User: The target is the probable glycine cleavage system H protein from Natronomonas pharaonis.

Target sequence: MSFDVPADRRYLESHEWAQPDDDVVRVGITDFAQDELGDIVFVELPSVGDRIEHEAEFGVIESIKAVSDLYAPVSGEVVAVNDDLEDAPELVNDDPFGDGWLLEVEADGDDYESLLTADEYEAQIA

Starting minibinder: ESEKYREFVSALSEIKRKIKKEIKDRKLARKVHERIFELVKENMDRLPPEEVLELIEDFLKEAKRKIPDYRREFERIIKLVRRLREKLARR

Predicted structure:
Amino acid sequence: MSFDVPADRRYLESHEWAQPDDDVVRVGITDFAQDELGDIVFVELPSVGDRIEHEAEFGVIESIKAVSDLYAPVSGEVVAVNDDLEDAPELVNDDPFGDGWLLEVEADGDDYESLLTADEYEAQIA
Amino acid sequence: ESEKYREFVSALSEIKRKIKKEIKDRKLARKVHERIFELVKENMDRLPPEEVLELIEDFLKEAKRKIPDYRREFERIIKLVRRLREKLARR
């Protein structure tokens, strides 16, 4: 059975997605990644105003069976974080492309164009 | 039993969140998180969930003794773990 891979966004090889919407880019992890991690218990994210850098660590995601670093698909200033994940980290399991989003970034470079398309990412996880 | 597992996952999430909130020294908080992760991974397949929480409580009591600058913070975390362990034990 294949994993869902929406075509309206792009992907980092480490399984983070970037979805542009006007002047911000929303970031999360894929359906494949949440399935590999299992039941998520904790997400550590930067604060609004922090800067993240393309392909650098920005946070940590912890499940019952694994601890994984989160890597930034684009560089920029964090303008929002998903506060729901403090009380409901399972949203990342349940709706990784929607309510399970992690943060939003005011991107300040061309990194989005270098990311994998949905077709390229889907080929990678096949 | 499946409900007990879901409550255990929720308890761990609450405990880890409490540690981040209480312990502002990021290196210390990370070490505490790592030790809890190790305790869970080492024991969850052979102990009931409430007994795993007891091991976490015991670790936190030891950490409180060793790190007096954070005594009050550890006391608050220990109270949370004890409450969650007792609730889970009633399942």

Model: All structures and binding outcomes here are computed predictions, not measurements.

User: The first step mutates the binder with K16F+F74L+K87E. What happens?

Model: K16 lies against target V41 and F42 and forms a salt bridge with target E62, while F74 and K87 have no stable target contacts. The combination is predicted to be strongly deleterious. No reliable binding pose emerges. Losing the salt bridge may contribute, but the three effects cannot be separated.

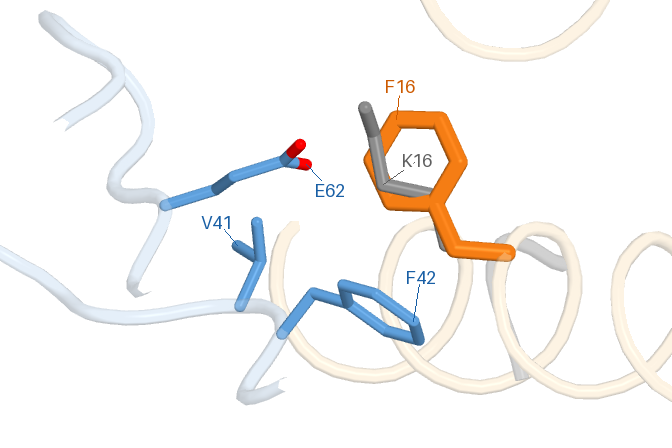
K16F is shown beside target V41, F42 and E62, with the old side chain gray, the new one orange and target residues blue. The close-ups each come from a single predicted structure, whose polar contacts are dashed; the text goes by what most predictions agree on, which may be fewer bonds.

User: What about Y5L+R6Y?

Model: Y5 rests on target D39 and hydrogen-bonds to it; R6 has no consistent partner. This pair comes out far behind in the prediction. The binder's placement becomes uncertain, possibly in part because leucine cannot supply tyrosine's hydrogen bond.

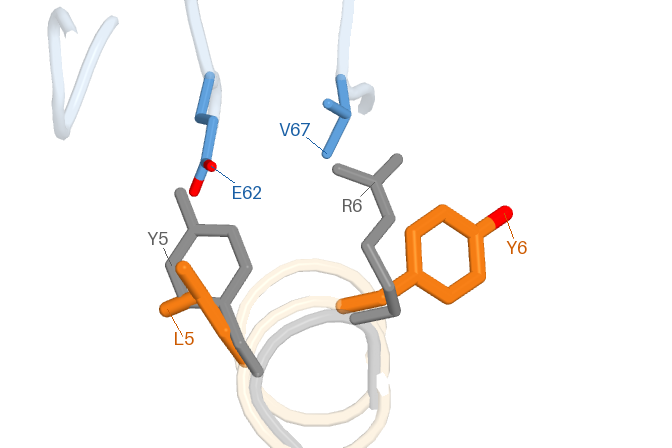
Y5L+R6Y appears near target E62 and V67, with the old binder overlaid on the new pose.

User: And Y5H+V9W+H33Y?

Model: Y5 bonds to target D39, V9 touches target D39 and I64, and H33 meets target F42. The set is predicted to be severely damaging. It yields no dependable pose. Tryptophan may be too large for valine's space, though any of the three could be responsible.

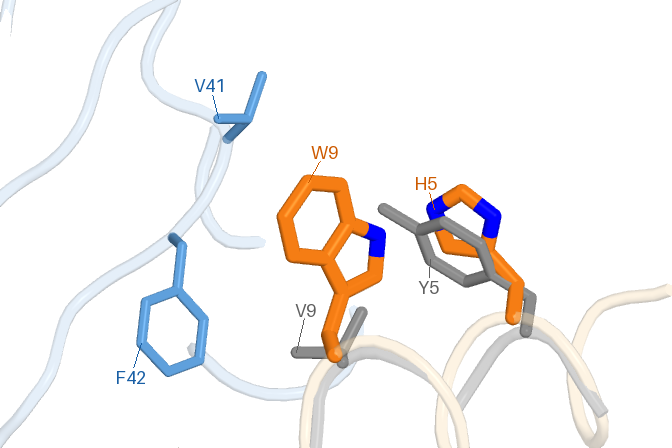
V9W and Y5H are shown with target V41 and F42.

User: How does K41R fare alone?

Model: Binder K41, on helix 2, only grazes target K65. The mutation is predicted to be strongly deleterious. The complex no longer takes a clear shape although the charge is preserved, and that faint original contact does not explain why.

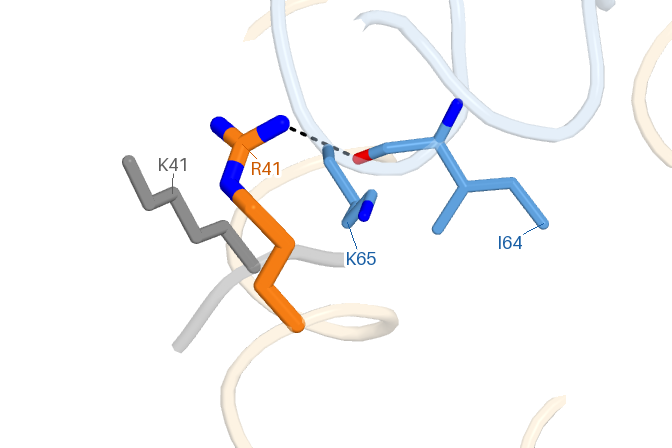
K41R is shown with target I64 and K65.

User: What does R6Y+S13Y+K16F do?

Model: On helix 1, R6 lacks a steady contact, S13 touches target V41 and hydrogen-bonds to its backbone, and K16 meets target V41, F42 and E62. The prediction puts this variant far behind the start. No convincing pose remains, perhaps because the added rings crowd the interface while removing polar bonds.

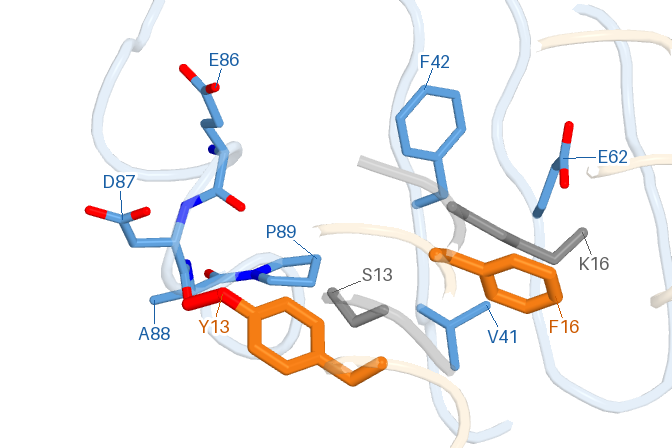
S13Y and K16F appear among target residues including V41, F42, E62 and P89.

User: What if the mutation is just S13V?

Model: This gives up serine's hydrogen bond to the backbone of target V41. It is predicted to be beneficial, and the variant becomes the parent sequence for subsequent mutations. V13 nestles against target V41 and P89, and binder L12 gains contact with target V41, though binder R17 loses its bond to the backbone of target E86. A compact nonpolar side chain probably suits this hydrophobic patch better than a hydroxyl.

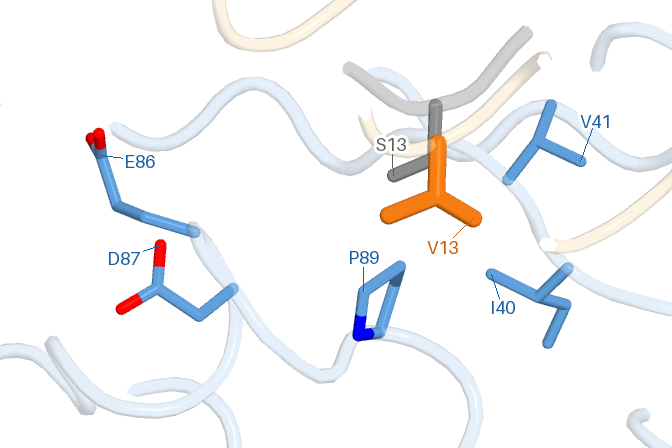
S13V is shown with target I40, V41, E86, D87 and P89.

User: From that parent, how does K16M+R26K+K41R do?

Model: K16 and R26 form salt bridges with target E62 and E44 respectively, and K41 brushes target K65. The step is predicted to be neutral, so the parent sequence stays. Both bridges disappear, while R41 hydrogen-bonds to the target backbone at S63, I64 and A66. These gains and losses may cancel.

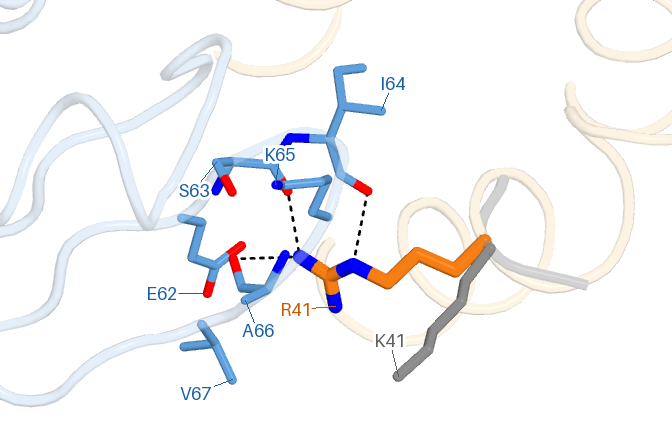
K41R is shown beside the target stretch from E62 to V67.

User: What about V13Y?

Model: V13 sits against target V41 and P89. Tyrosine there is predicted to be highly damaging. The binder has no well-defined placement, which suggests that the ring overfills the space valine occupies.

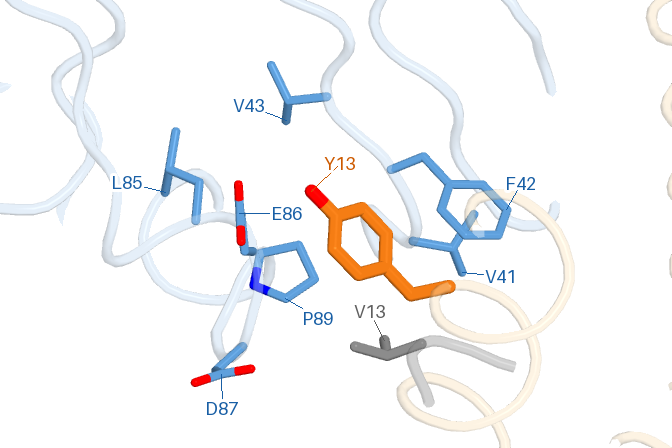
V13Y appears among target residues including V41, F42, E86 and P89.

User: And F37R?

Model: F37, on helix 2, lies across target E62, K65, A66 and V67. Arginine is predicted to be tolerated, with no clear gain, and is not kept. R37 still touches target E62 and V67 and adds a salt bridge to that glutamate, which plausibly offsets the reduced packing.

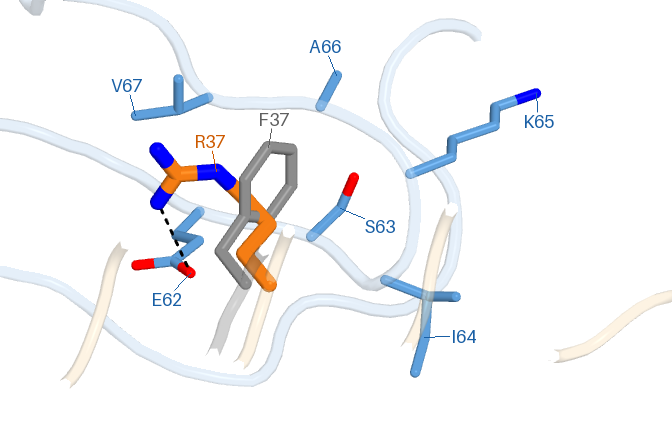
F37R is shown with target residues E62 through V67.

User: What comes of K20E+F37M+K41R?

Model: K20 touches target F42 and pairs with target E86, F37 covers the patch around target V67, and K41 skims target K65. This variant comes out behind in the prediction. The pose shifts: E20 has no steady contact and M37 scarcely reaches the target, although R41 forms a salt bridge with target E62. The lost packing may outweigh that addition.

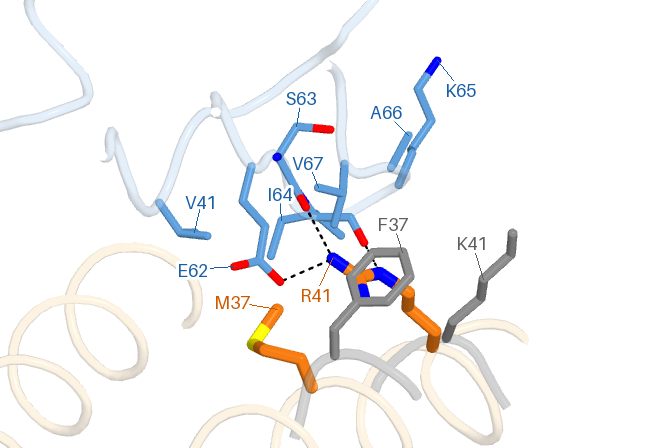
F37M and K41R appear with target V41 and E62 through V67.

User: How about K16Y+R71K?

Model: K16 contacts target V41 and F42 and pairs with target E62; R71, on helix 4, has no regular target partner. The step is predicted to be advantageous and gives the new parent sequence. Y16 keeps the hydrophobic contacts and hydrogen-bonds to target E62, as binder H33 now does too. Tyrosine's ring and hydroxyl seem suited to this mixed surface. K71 makes no steady contact, but neither mutation is tested alone.

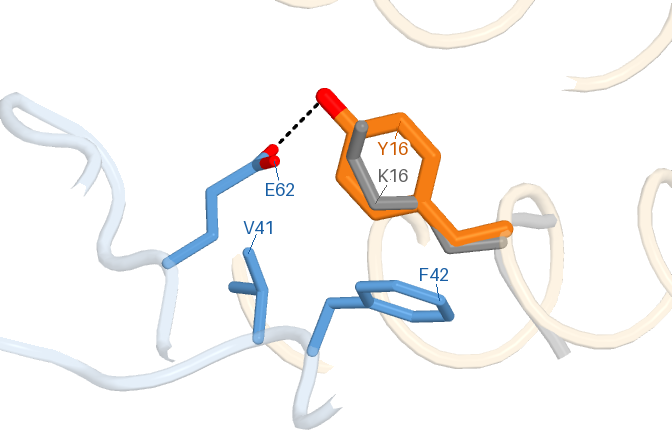
K16Y is shown with target V41, F42 and E62.

User: What does F37M do by itself?

Model: The F37 ring spans target E62, K65, A66 and V67. Methionine is predicted to be strongly deleterious. No trustworthy pose results, perhaps because this flexible chain offers neither the ring's broad face nor arginine's compensating charge.

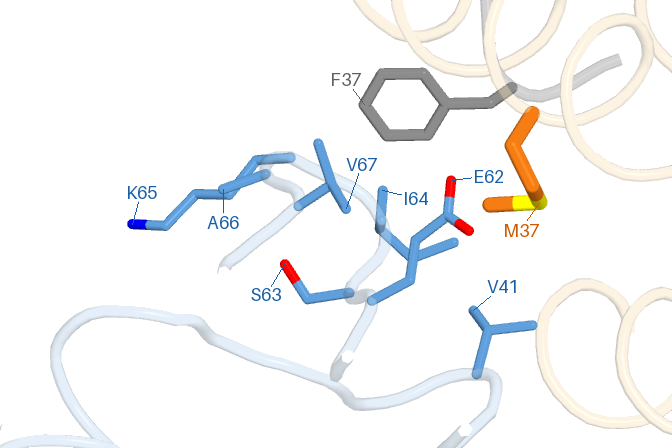
F37M is shown near target V41 and E62 through V67.

User: And V13A+F37R?

Model: V13 touches target V41 and P89, and F37 covers target E62 and K65 through V67. The pair comes out level in the prediction, leaving the parent sequence unchanged. A13 keeps both partners. R37 forms a salt bridge with target E62 while binder Y16 loses its hydrogen bond there, possibly an even trade.

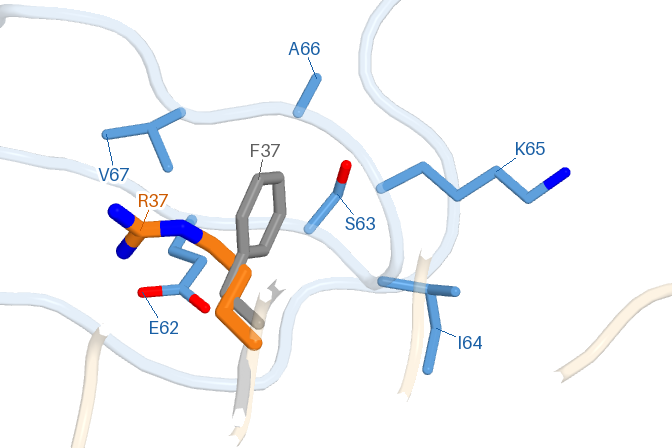
F37R appears beside target residues E62 through V67.

User: What happens with R6K+K41Y?

Model: R6 has no lasting contact, and K41 only just reaches target K65. Together the mutations are predicted to be deleterious. Neither new residue adds contact, while binder Y5 loses target D39 and binder V9 loses target I64. Binder E1 also approaches the like-charged target D39, so the cost may come from a disturbance of helix 1.

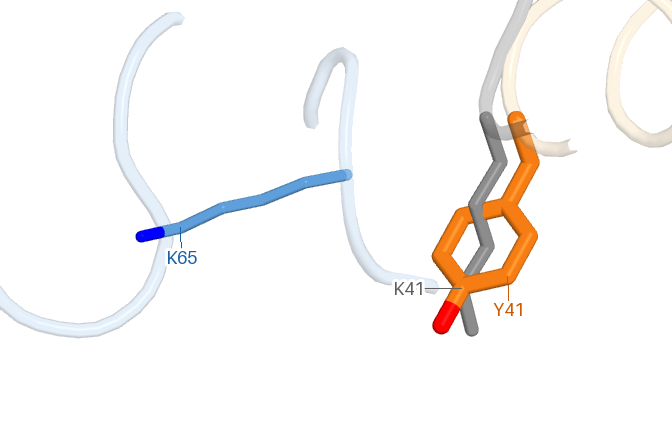
K41Y is shown with target K65.

User: How does K41E fare?

Model: It reverses the charge of a lysine that lightly touches target K65. The variant falls far behind in the prediction. Although glutamate could in principle attract that target lysine, no reliable pose forms. Repulsion from the broadly acidic target is one possibility, but the contacts do not settle it.

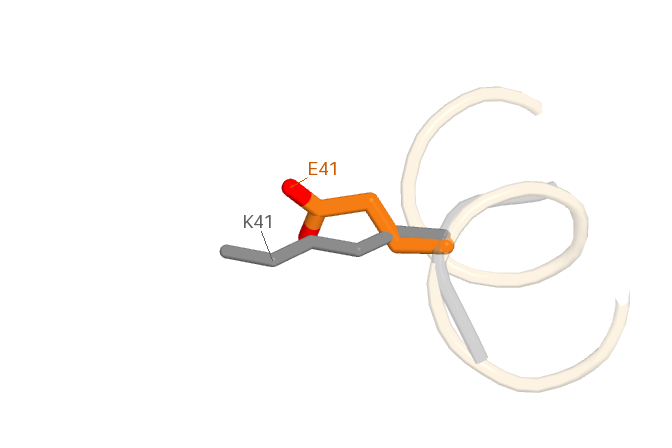
K41E is shown with the old binder overlaid on the new pose and no target residue near enough to draw.

User: What about K20E+K41R+M44I?

Model: K20 rests on target F42, K41 grazes target K65, and M44, in a binder loop, leans on target I64. The combination is predicted to be beneficial and is carried forward as the parent sequence. E20 still meets target F42, while R41 and I44 make only glancing contacts. Binder L12 and Y16 gain packing on target V41 and E62 respectively, so helix 1 may sit better. No single mutation can take the credit.

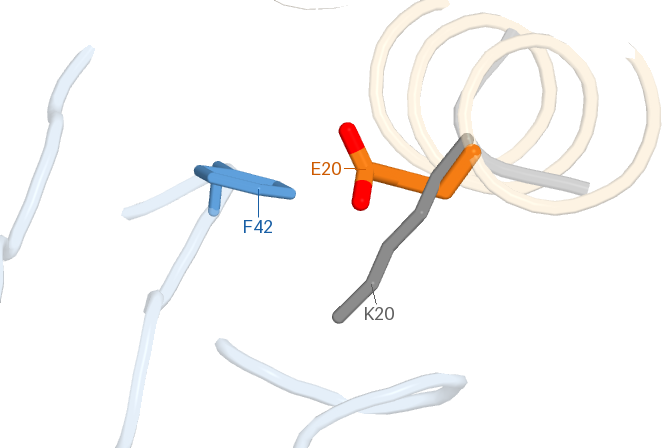
K20E is shown with target F42.

User: And Y16F+R41Q?

Model: Y16 touches target V41, F42 and E62, hydrogen-bonding to the glutamate, and R41 skims target K65. This step is predicted to be very damaging. F16 retains the hydrophobic contacts but loses target E62, while Q41 bonds to the backbone of target K65. The missing hydroxyl, the missing positive charge or both could account for the drop.

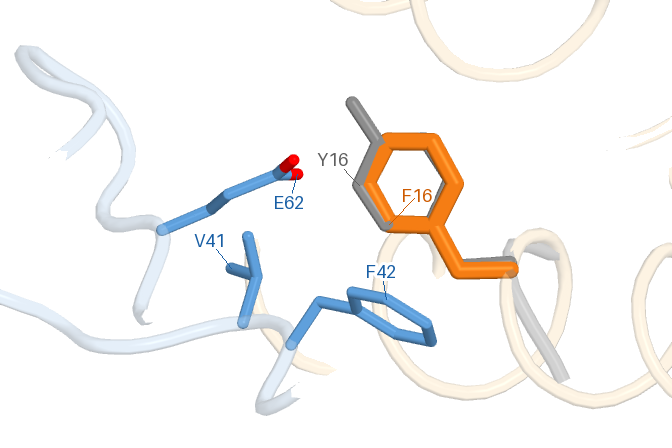
Y16F appears with target V41, F42 and E62.

User: What does V13I change?

Model: V13 occupies the patch at target V41 and P89. Isoleucine is predicted to be neutral and is not adopted. It touches the same two residues, so one extra carbon apparently fits without adding much.

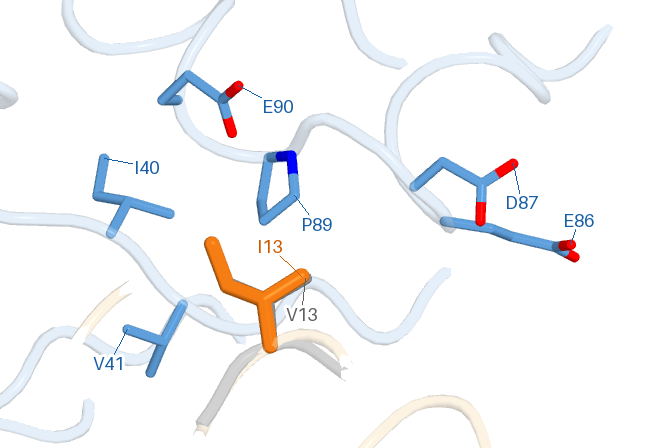
V13I appears among target residues including V41, E86, D87 and P89.

User: How does V13A+F37R do on the current parent sequence?

Model: Again, V13 meets target V41 and P89, and F37 spans target E62 and K65 through V67. This time the pair comes out behind in the prediction. A13 keeps its partners and R37 pairs with target E62, much as before. Those contacts do not explain the difference, which suggests that tolerance depends on the surrounding sequence.

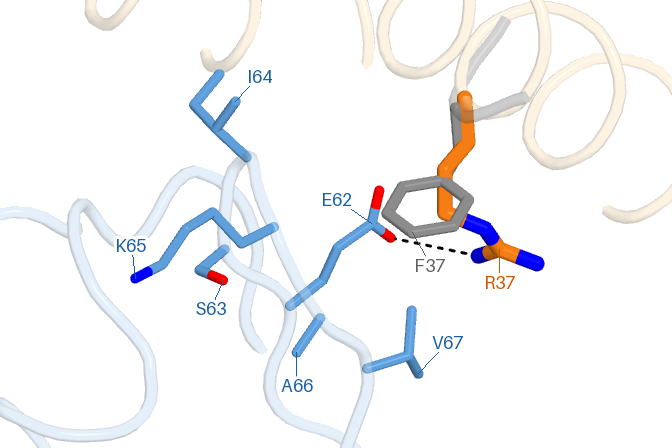
F37R is drawn alongside target residues E62 through V67.

User: Which design is best overall?

Model: It combines S13V, K16Y+R71K and K20E+K41R+M44I, and comes out far ahead of the start in the prediction, with a confidently modelled interface.

Final sequence: ESEKYREFVSALVEIYRKIEKEIKDRKLARKVHERIFELVRENIDRLPPEEVLELIEDFLKEAKRKIPDYKREFERIIKLVRRLREKLARR

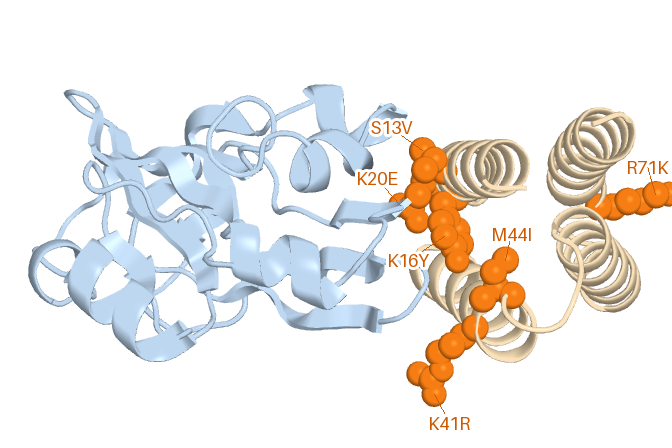
The whole final complex shows the target in pale blue, the binder in pale orange and side chains that differ from the start as orange spheres.

User: What does this target want from a binder?

Model: The predictions favor two helices that cover the target's hydrophobic V41, F42, I64, V67 and P89 while offering polar partners to nearby acids. On binder helix 1, that means valine or isoleucine at 13 and tyrosine at 16, whose ring packs while its hydroxyl reaches target E62. Binder Y5 bonds to target D39, binder V9 and L12 add nonpolar contact, and binder R17 pairs with target D87.

On binder helix 2, R30 pairs with target E44, H33 meets target F42 and E62, and F37 supplies a broad aromatic face, for which arginine substitutes only in some backgrounds. Every retained design has lysine or arginine at binder position 41, though even that exchange can be costly.

The predictions disfavor tyrosine at binder position 13, methionine at 37 and glutamate at 41. Removing the hydrogen-bonding tyrosines at 5 or 16 also looks risky, although that evidence comes only from combined mutations.